The target is an integron-associated effector binding protein domain-containing protein from bacteria of the candidate phyla, and the sequence used may be just one domain of it. The binder is a nanobody, numbered sequentially along its chain.

Target: MINKHIIGLKITTTNENNQAQEDINQLRKSFYDQANTELQTFKKEPYTYVVYTNYQGDFQQGNYDCYLGIASESTLTGFASCDIKLEKYQIFDFPYDNPQDTLEARKTIWADQSLKRAYLADLEIYDFEHNRLQIIISTIED

Starting nanobody: DVQLVESGGGLVQPGGSLRLSCAASESDFEFYAMAWYRQGPGEQRELVAVIRLFDRTEYADSVKGRFTISRDNAKNMVYLLMSNLRPEDTAVYYCNRYRYEPWGQGTQVTVSS

In silico complex, binder last:
């Protein structure tokens, strides 16, 4: 079971017209320019989290929320927070050096025809110290 | 794809110094691990140095203590400062995103008396 409290920055975006690409790029810039240093004293784990959640409508074209942050026991004024609780999921592990590695990792995951997504919450967990990316996809039980 | 332009190569005597530059056109440049590679005459291309997010660096053993990789994210630039150059450093030097295949012409460094 996954049970995490994430604090950081939040956007709402969509995959239509490549909007997500630009919006998430700006989210990353805002996080590392403004938020990351302030959040370090509240960081419970040495990881950076990206959380995709609150999927609406057609998942190809609908809106969803994206959080970029850290795991913490605190809620901090001026930052968004979300609680992630997953009982059914699949974990994928990859090397990470570049944003392109996340794109390649997603390609590998979406090619897995046995994967049955629940669209509850999906996580990217970055361990920059060890150059690893863990992706967790919420799933429907068989 | 990102456009990457290497420059700053030339002819230098042993013990000399050069600074190579790499200009990138990509707006998310700061999040990429960037690397310098080199290929000497009759040799295979080899990794020289890597700079990652938060300016973490790694170097090939043959260049440790002599070469310094750095970046300027505001200008989308990567640099390789080469000091105490040796004849075996003679190569075409290439800049690219780490673990991506190099392309373009590179910049020639020749260390010779």
């Amino acid at each position: 079971m996954i049970n995490k409290h994430i604090i950081g920055l939040k956007i709402t975006t969509t995959n239509e017209n490549n909007q997500a690409q630009e919006d998430i790029n700006q989210l990353r810039k805002s996080f590392y320019d403004q938020a990351n240093t302030e959040l370090q004293t509240f960081k419970k784990e040495p990881y950076t989290y990206v959380v995709y959640t609150n999927y609406q409508g057609d998942f190809q074209q609908g809106n969803y929320d994206c959080y970029l942050g850290i795991a913490s026991e605190s809620t901090l004024t001026g930052f968004a927070s979300c609680d992630i609780k997953l009982e059914k999921y699949q974990i994928f592990d990859f090397p990470y050096d570049n944003p392109q590695d996340t794109l390649e990792a997603r390609k590998t995951i979406w090619a897995d025809q046995s994967l049955k997504r629940a669209y509850l919450a999906d996580l990217e967990i970055y361990d920059f110290e060890h150059n690893r990316l863990q992706i967790i996809i919420s799933t429907i039980e068989d | 794809d990102v456009q990457l332009v290497e420059s700053g190569g030339g002819l230098v005597q042993p013990g000399g110094s050069l600074r190579l530059s790499c200009a990138a056109s990509e707006s998310d440049f700061e999040f990429y691990a960037m690397a310098w590679y080199r290929q000497g005459p009759g040799e295979q291309r080899e990794l020289v140095a890597v700079i990652r997010l938060f300016d973490r660096t790694e170097y090939a053993d043959s260049v440790k203590g002599r070469f310094t990789i750095s970046r300027d994210n505001a200008k989308n630039m990567v640099y390789l400062l080469m000091s105490n150059l040796r004849p075996e450093d003679t190569a075409v030097y290439y800049c690219n995103r780490y673990r991506y295949e190099p392309w373009g012409q590179g910049t020639q460094v020749t260390v010779s008396s």

The site has three parts: a helical face carrying R28, K29 and Y32, a stretch from D97 to Q100 where a loop enters a helix, and a patch around F128 and N131. The nanobody's CDR1 lies against the first two, CDR3 joins it at D97 and N98, and CDR2 spans D97, Y32 and the F128 patch. Nothing here is measured; every structure and outcome is a prediction. Each mutant is compared with the parent sequence, the best design up to that point.

## Mutant 1: positions 32 and 56

In Y32->H + R56->H, the CDR1 tyrosine being replaced rests on target N98, P99 and Q100, while the CDR2 arginine hydrogen-bonds to N131 and the backbone of F128. Against the target, the pair makes for a worse predicted binder.

H32 hydrogen-bonds to N98 but lets go of Q100, and H56 only grazes F128 and E129. Histidine probably lacks the reach to replace arginine's bonds, though either change could be responsible.

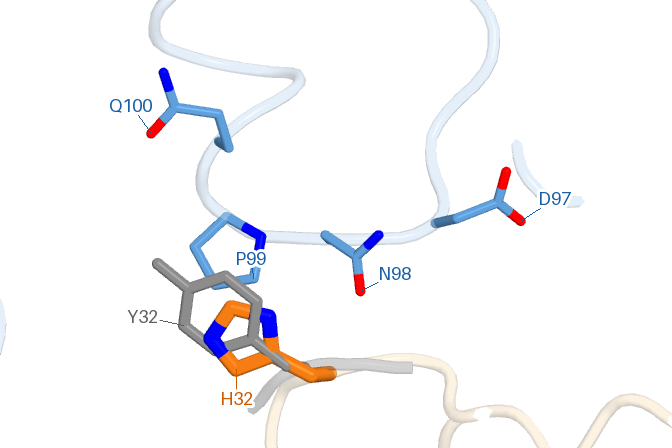
Y32->H beside target D97, N98, P99 and Q100, with the old side chain gray, the new one orange and the target's residues blue. In every panel, a dashed line is a polar contact in that particular model; the text counts only contacts that most of the models share.

## Mutant 2: positions 52 and 56

R52->M + R56->K replaces two CDR2 arginines, one salt-bridged to target D97, the other bonded to F128 and N131. In the parent sequence, this seems highly unfavorable to predicted binding.

The mutant finds no reliable placement, so there are no contacts to read. Methionine cannot form a salt bridge, and lysine offers fewer hydrogen-bonding options than arginine; both may matter.

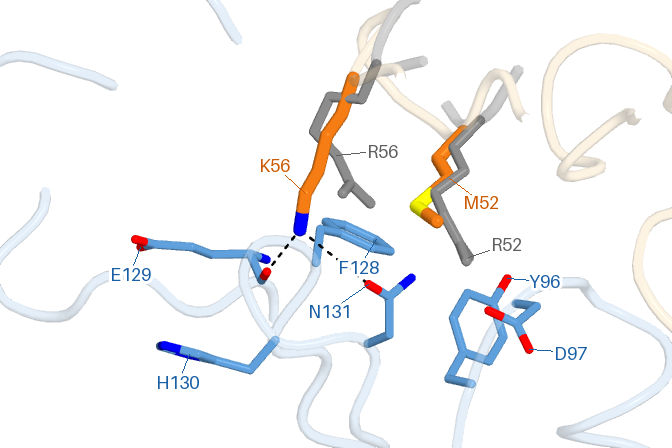
R52->M + R56->K near target D97, F128, E129 and N131.

## Mutant 3: positions 28, 97 and 98

D28->Y + R97->V + Y98->L touches CDR1 and CDR3. Binder D28 forms a salt bridge with target R28, binder R97 merely brushes N98, and binder Y98 lies on D97 with a backbone hydrogen bond to N98. This mutant's computed affinity probably rises above that of the parent sequence, and all three changes are carried forward.

Y28 lies along the helix on E22 and N25, hydrogen-bonding to E22 and Q26, and binder E30 now pairs with K29. V97 and L98 keep their predecessors' contacts. The wider hold on the helix plausibly outweighs the lost salt bridge, although no change is tested alone.

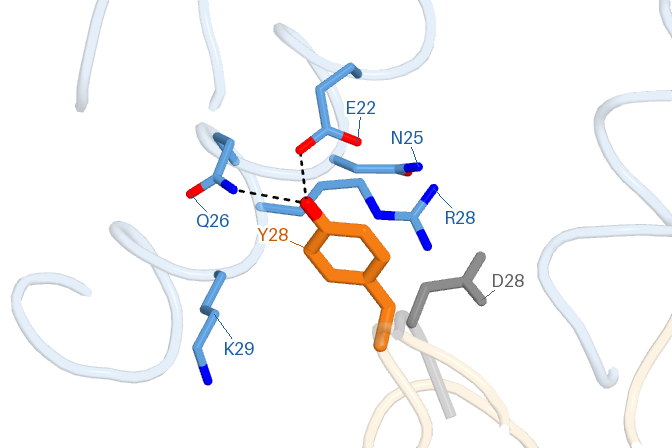
D28->Y against target E22, N25, Q26, R28 and K29.

## Mutant 4: positions 52 and 54

R52->Q + F54->Y alters the arginine that pairs with target D97 and leans on N131, and the CDR2 phenylalanine set against target Y32 and F128. The changes weaken predicted binding to the target.

Y54 keeps both aromatic neighbors and adds N36, whereas Q52 hardly reaches D97 or N131. The missing salt bridge is the likelier cause.

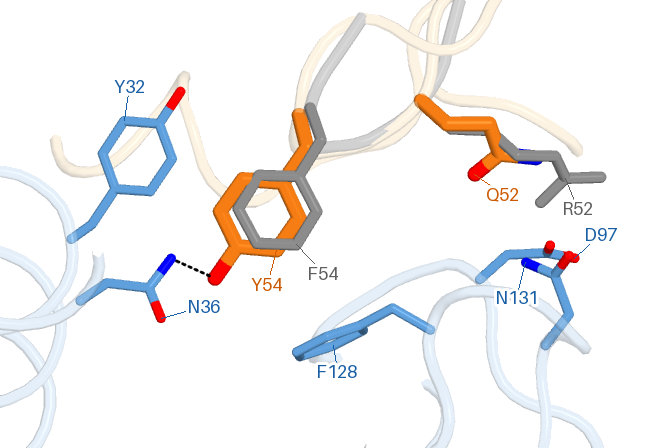
R52->Q + F54->Y among target Y32, N36, D97, F128 and N131.

## Mutant 5: positions 52 and 98

R52->K + L98->N changes two residues that meet target D97, the arginine through its charge and the leucine through packing. Against the target, this makes for a much worse binder in the prediction.

Despite its charge, K52 scarcely touches D97. The binder's new asparagine hydrogen-bonds to D97 and keeps the backbone bond to target N98, and binder Y100 picks up D101. These polar gains apparently cannot replace the arginine's salt bridge, the leucine's packing, or both.

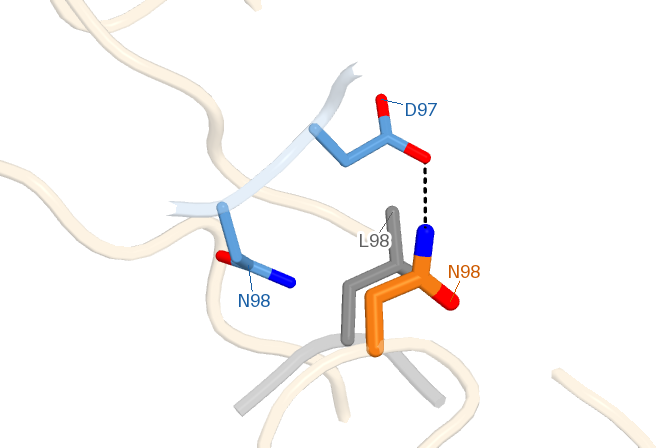
L98->N next to target D97 and N98.

## Mutant 6: positions 32 and 98

Y32->H + L98->Q replaces the binder tyrosine lying on target N98 and P99, and the leucine on D97. Placed in the parent sequence, the pair appears strongly unfavorable to modelled binding.

Both new residues keep the old contacts, but binder A33 loses its backbone hydrogen bond to N98. The nanobody may sit less snugly on this loop, though the contacts hardly explain so large a drop.

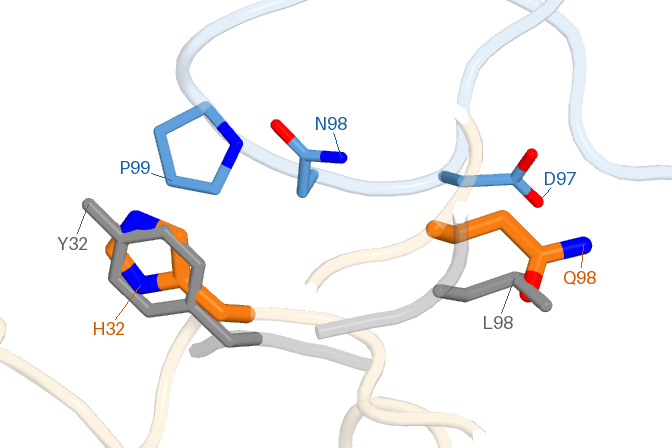
Y32->H + L98->Q around target D97, N98 and P99.

## Mutant 7: positions 31, 52 and 98

F31->H + R52->F + L98->I involves all three CDRs. Binder F31 nestles against target R28, K29 and Y32, while R52 and L98 both meet D97. The mutant's predicted affinity probably sinks far below that of the parent sequence.

No dependable complex emerges. Phenylalanine cannot pair with D97, and histidine offers the helix less hydrophobic surface, but the blame cannot be apportioned.

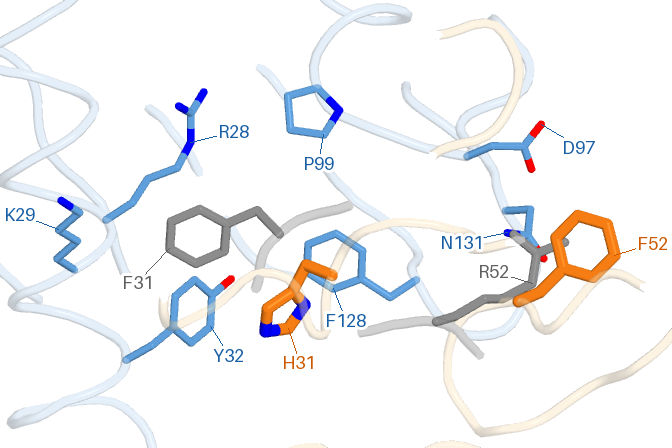
F31->H + R52->F with target R28, K29, Y32, D97 and N131.

## Mutant 8: positions 32, 33 and 56

In Y32->K + A33->R + R56->F, the outgoing tyrosine covers target N98 and P99, the alanine's backbone bonds to N98, and the arginine holds F128 and N131. Together the changes are expected to weaken binding greatly.

The binding mode is left unresolved. Arginine may be too bulky where the backbone comes so close to the target, and a phenyl ring cannot supply R56's hydrogen bonds.

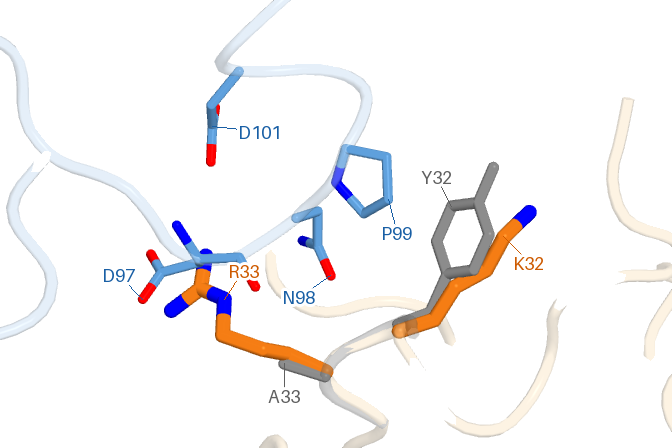
Y32->K + A33->R, laid onto the pose of the parent sequence, near target D97, N98, P99 and D101.

## Mutant 9: positions 33 and 53

A33->S + L53->M changes the CDR1 alanine whose backbone bonds to target N98, and a CDR2 leucine resting on F128. Against the target, this makes for a better predicted binder, and both changes join the parent sequence.

S33 keeps the N98 bond, packs against D97 and adds a hydrogen bond to its backbone. M53 touches target Y32 as well as F128. A small hydroxyl seems to suit the tight spot, and a flexible hydrophobic chain the two rings; either or both could supply the gain.

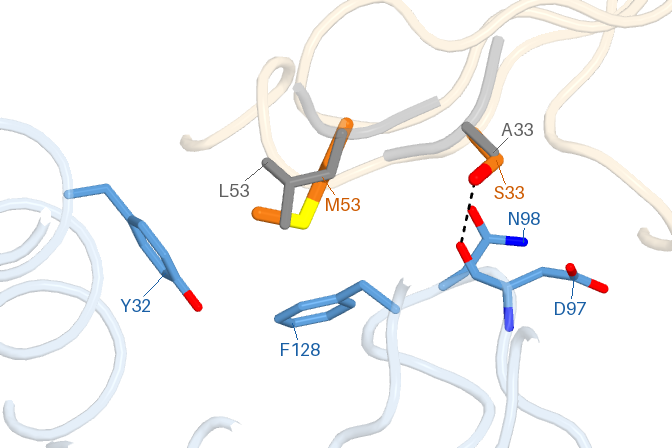
A33->S + L53->M beside target Y32, D97, N98 and F128.

## Mutant 10: positions 32, 52 and 54

Y32->W + R52->K + F54->Y swaps three binder residues for close relatives. The tyrosine now sits on target P99 and Q100, the arginine pairs with D97, and the phenylalanine meets target Y32 and F128. In the parent sequence, the set looks very unfavorable to computed binding.

W32 adds N98 and Y54 adds N36, but K52 leaves D97, hydrogen-bonding only to N131. Binder R56 loses N131, and M53 loses target Y32. Lysine again misses the salt bridge, suggesting that arginine's length and shape matter along with its charge.

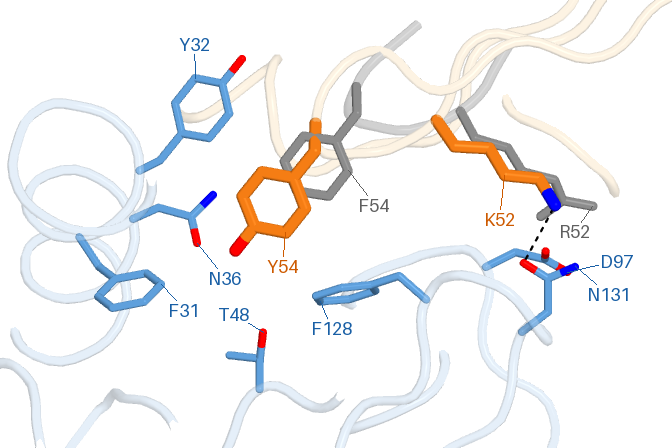
R52->K + F54->Y near target Y32, N36, D97, F128 and N131.

## Mutant 11: positions 98 and 99

L98->I + R99->P alters the CDR3 leucine on target D97 and the adjacent arginine, which now bridges both D97 and D101. This mutant's modelled affinity probably falls well below that of the parent sequence.

I98 keeps leucine's contacts, but P99 in the binder makes only glancing ones, and S33 loses its backbone bond to N98. Proline removes both salt bridges and may also distort the loop.

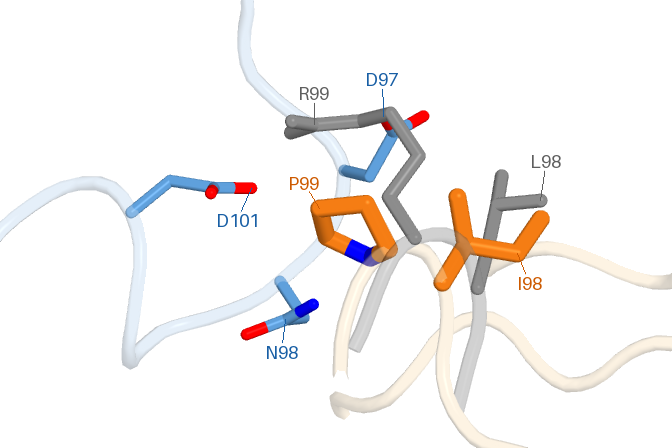
L98->I + R99->P facing target D97, N98 and D101.

## Mutant 12: positions 53, 98 and 99

M53->L + L98->N + R99->S restores the original leucine where methionine spans target Y32 and F128, and replaces the two CDR3 residues at D97. The combination sharply weakens predicted binding.

L53 touches only F128. The new asparagine bonds to D97 but loses the backbone bond to target N98, and S99 makes no lasting contact. As with proline, the acidic pair loses R99, probably a substantial part of the cost.

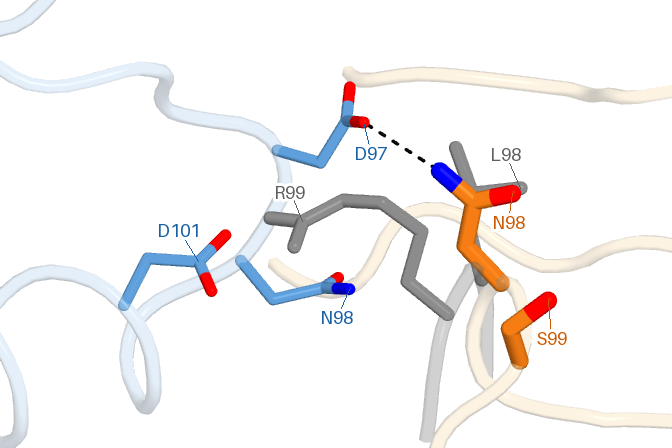
L98->N + R99->S by target D97, N98 and D101.

## Mutant 13: positions 30 and 97

E30->Y + V97->Q replaces the CDR1 glutamate paired with target K29 and the CDR3 valine now packed against N98. Against the target, the expected result is a far worse binder.

Y30 lies on K29 without a charge to offer, and Q97 hardly meets N98. Losing both a salt bridge and a compact packing contact may explain the decline.

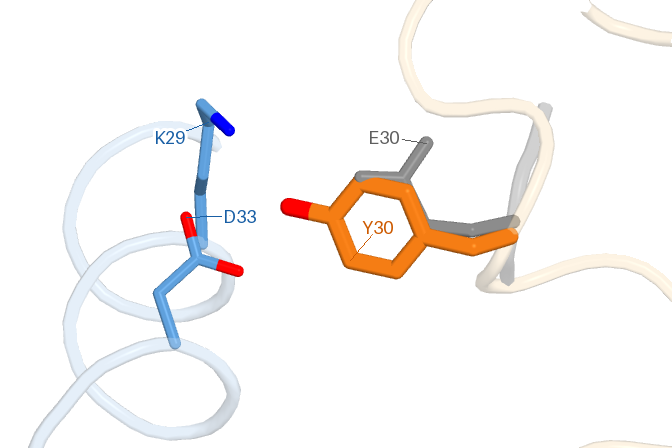
E30->Y next to target K29 and D33.

## Mutant 14: positions 52 and 54

R52->V + F54->R removes the arginine at target D97 and puts one in place of the ring against target Y32 and F128. It seems that this, in the parent sequence, is severely unfavorable to predicted binding.

V52 has no stable partner, and R54 only skims the aromatic patch. Binder M53 loses F128, and R56 loses both hydrogen bonds. CDR2 appears to loosen as a whole.

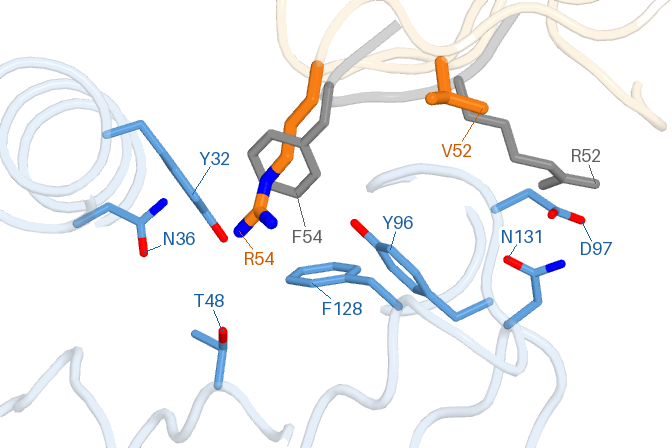
R52->V + F54->R among target Y32, N36, D97, F128 and N131.

## Mutant 15: positions 28, 31 and 56

In Y28->H + F31->Y + R56->M, the outgoing tyrosine touches target E22, N25 and K29, the phenylalanine R28, K29 and Y32, and the arginine F128 and N131. The mutant's computed affinity probably drops far beneath that of the parent sequence.

H28 just brushes N25, Y31 shifts onto R28 and P99, and binder E30 loses K29. M56 makes no hydrogen bonds. The hold seems to slacken at both ends of the site.

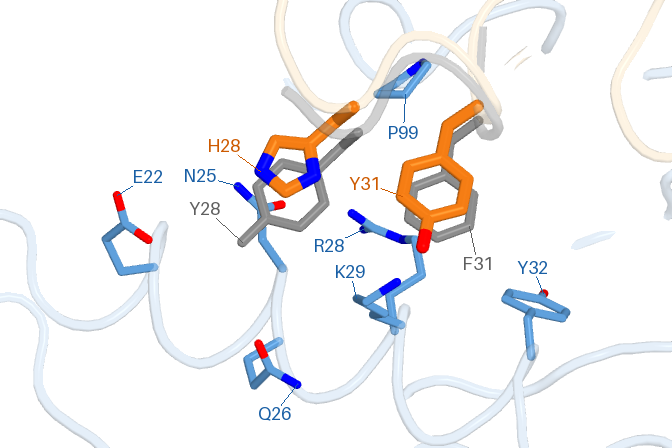
Y28->H + F31->Y along target E22, N25, R28, K29, Y32 and P99.

## Mutant 16: positions 31 and 54

F31->W + F54->V enlarges the side chain against target R28, K29 and Y32, and shrinks the one against target Y32 and F128. This is predicted to weaken binding considerably.

W31 bonds to the backbone of R28 and reaches L68 and F128, while V54 barely meets F128. Binder Y28 and E30 gain contacts, but S33 loses its backbone bond to N98, M53 loses target Y32 and Y100 loses Q100. The larger ring may shift the nanobody, and valine is probably too small for its patch.

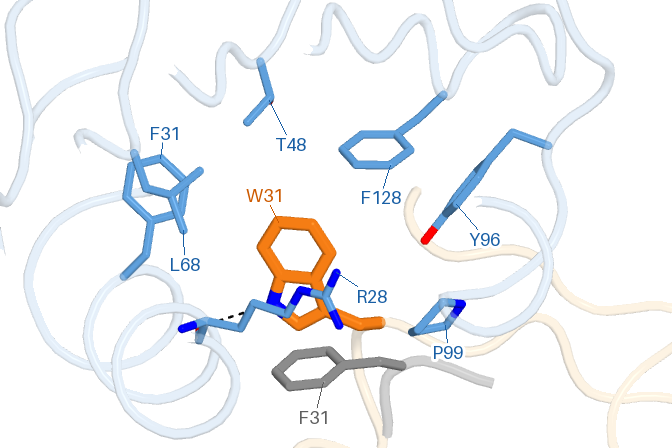
F31->W near target R28, L68, P99 and F128.

## What the target wants

The best design is mutant 9, carrying D28->Y + A33->S + L53->M + R97->V + Y98->L. Its predicted binding is far better than the start's, with moderate confidence in the modelled interface.

Final nanobody: DVQLVESGGGLVQPGGSLRLSCAASESYFEFYSMAWYRQGPGEQRELVAVIRMFDRTEYADSVKGRFTISRDNAKNMVYLLMSNLRPEDTAVYYCNVLRYEPWGQGTQVTVSS

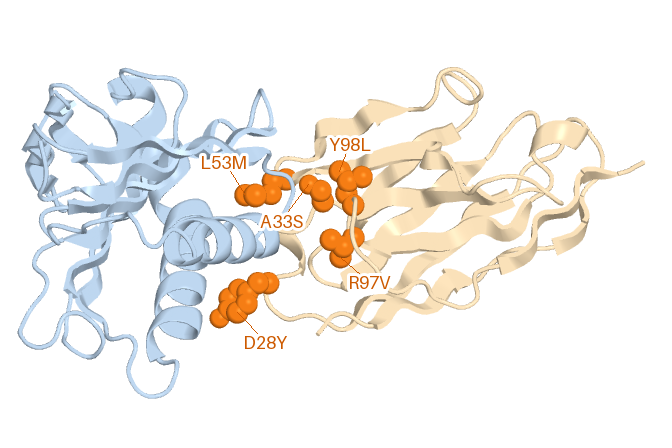
The final complex, target pale blue and binder pale orange, with side chains that differ from the start as orange spheres.

Since changes always come in groups, preferences at single positions are inferences. The predictions favor arginines at binder 52 and 99, both pairing with target D97 and the latter also with D101. Around them, they favor a small hydrogen-bonding serine at 33, valine at 97 and leucine at 98, with the backbones of 33 and 98 bonded to target N98. Tyrosines at binder 32 and 100 cover target P99 to D101.

Along the helix, the favored binder has tyrosine at 28 reaching E22, glutamate at 30 for K29, and phenylalanine at 31. Target Y32 and F128 suit hydrophobic methionine and phenylalanine at binder 53 and 54, with arginine at 56 bonding to N131 and the F128 backbone.

The predictions argue against replacing any of these arginines, even with lysine at 52 or 56, against polar residues at 98 or great bulk at 33, and against altering the rings at 31, 32 and 54. New contacts do not appear to compensate when the salt bridges to D97 or the backbone bonds to N98 are lost.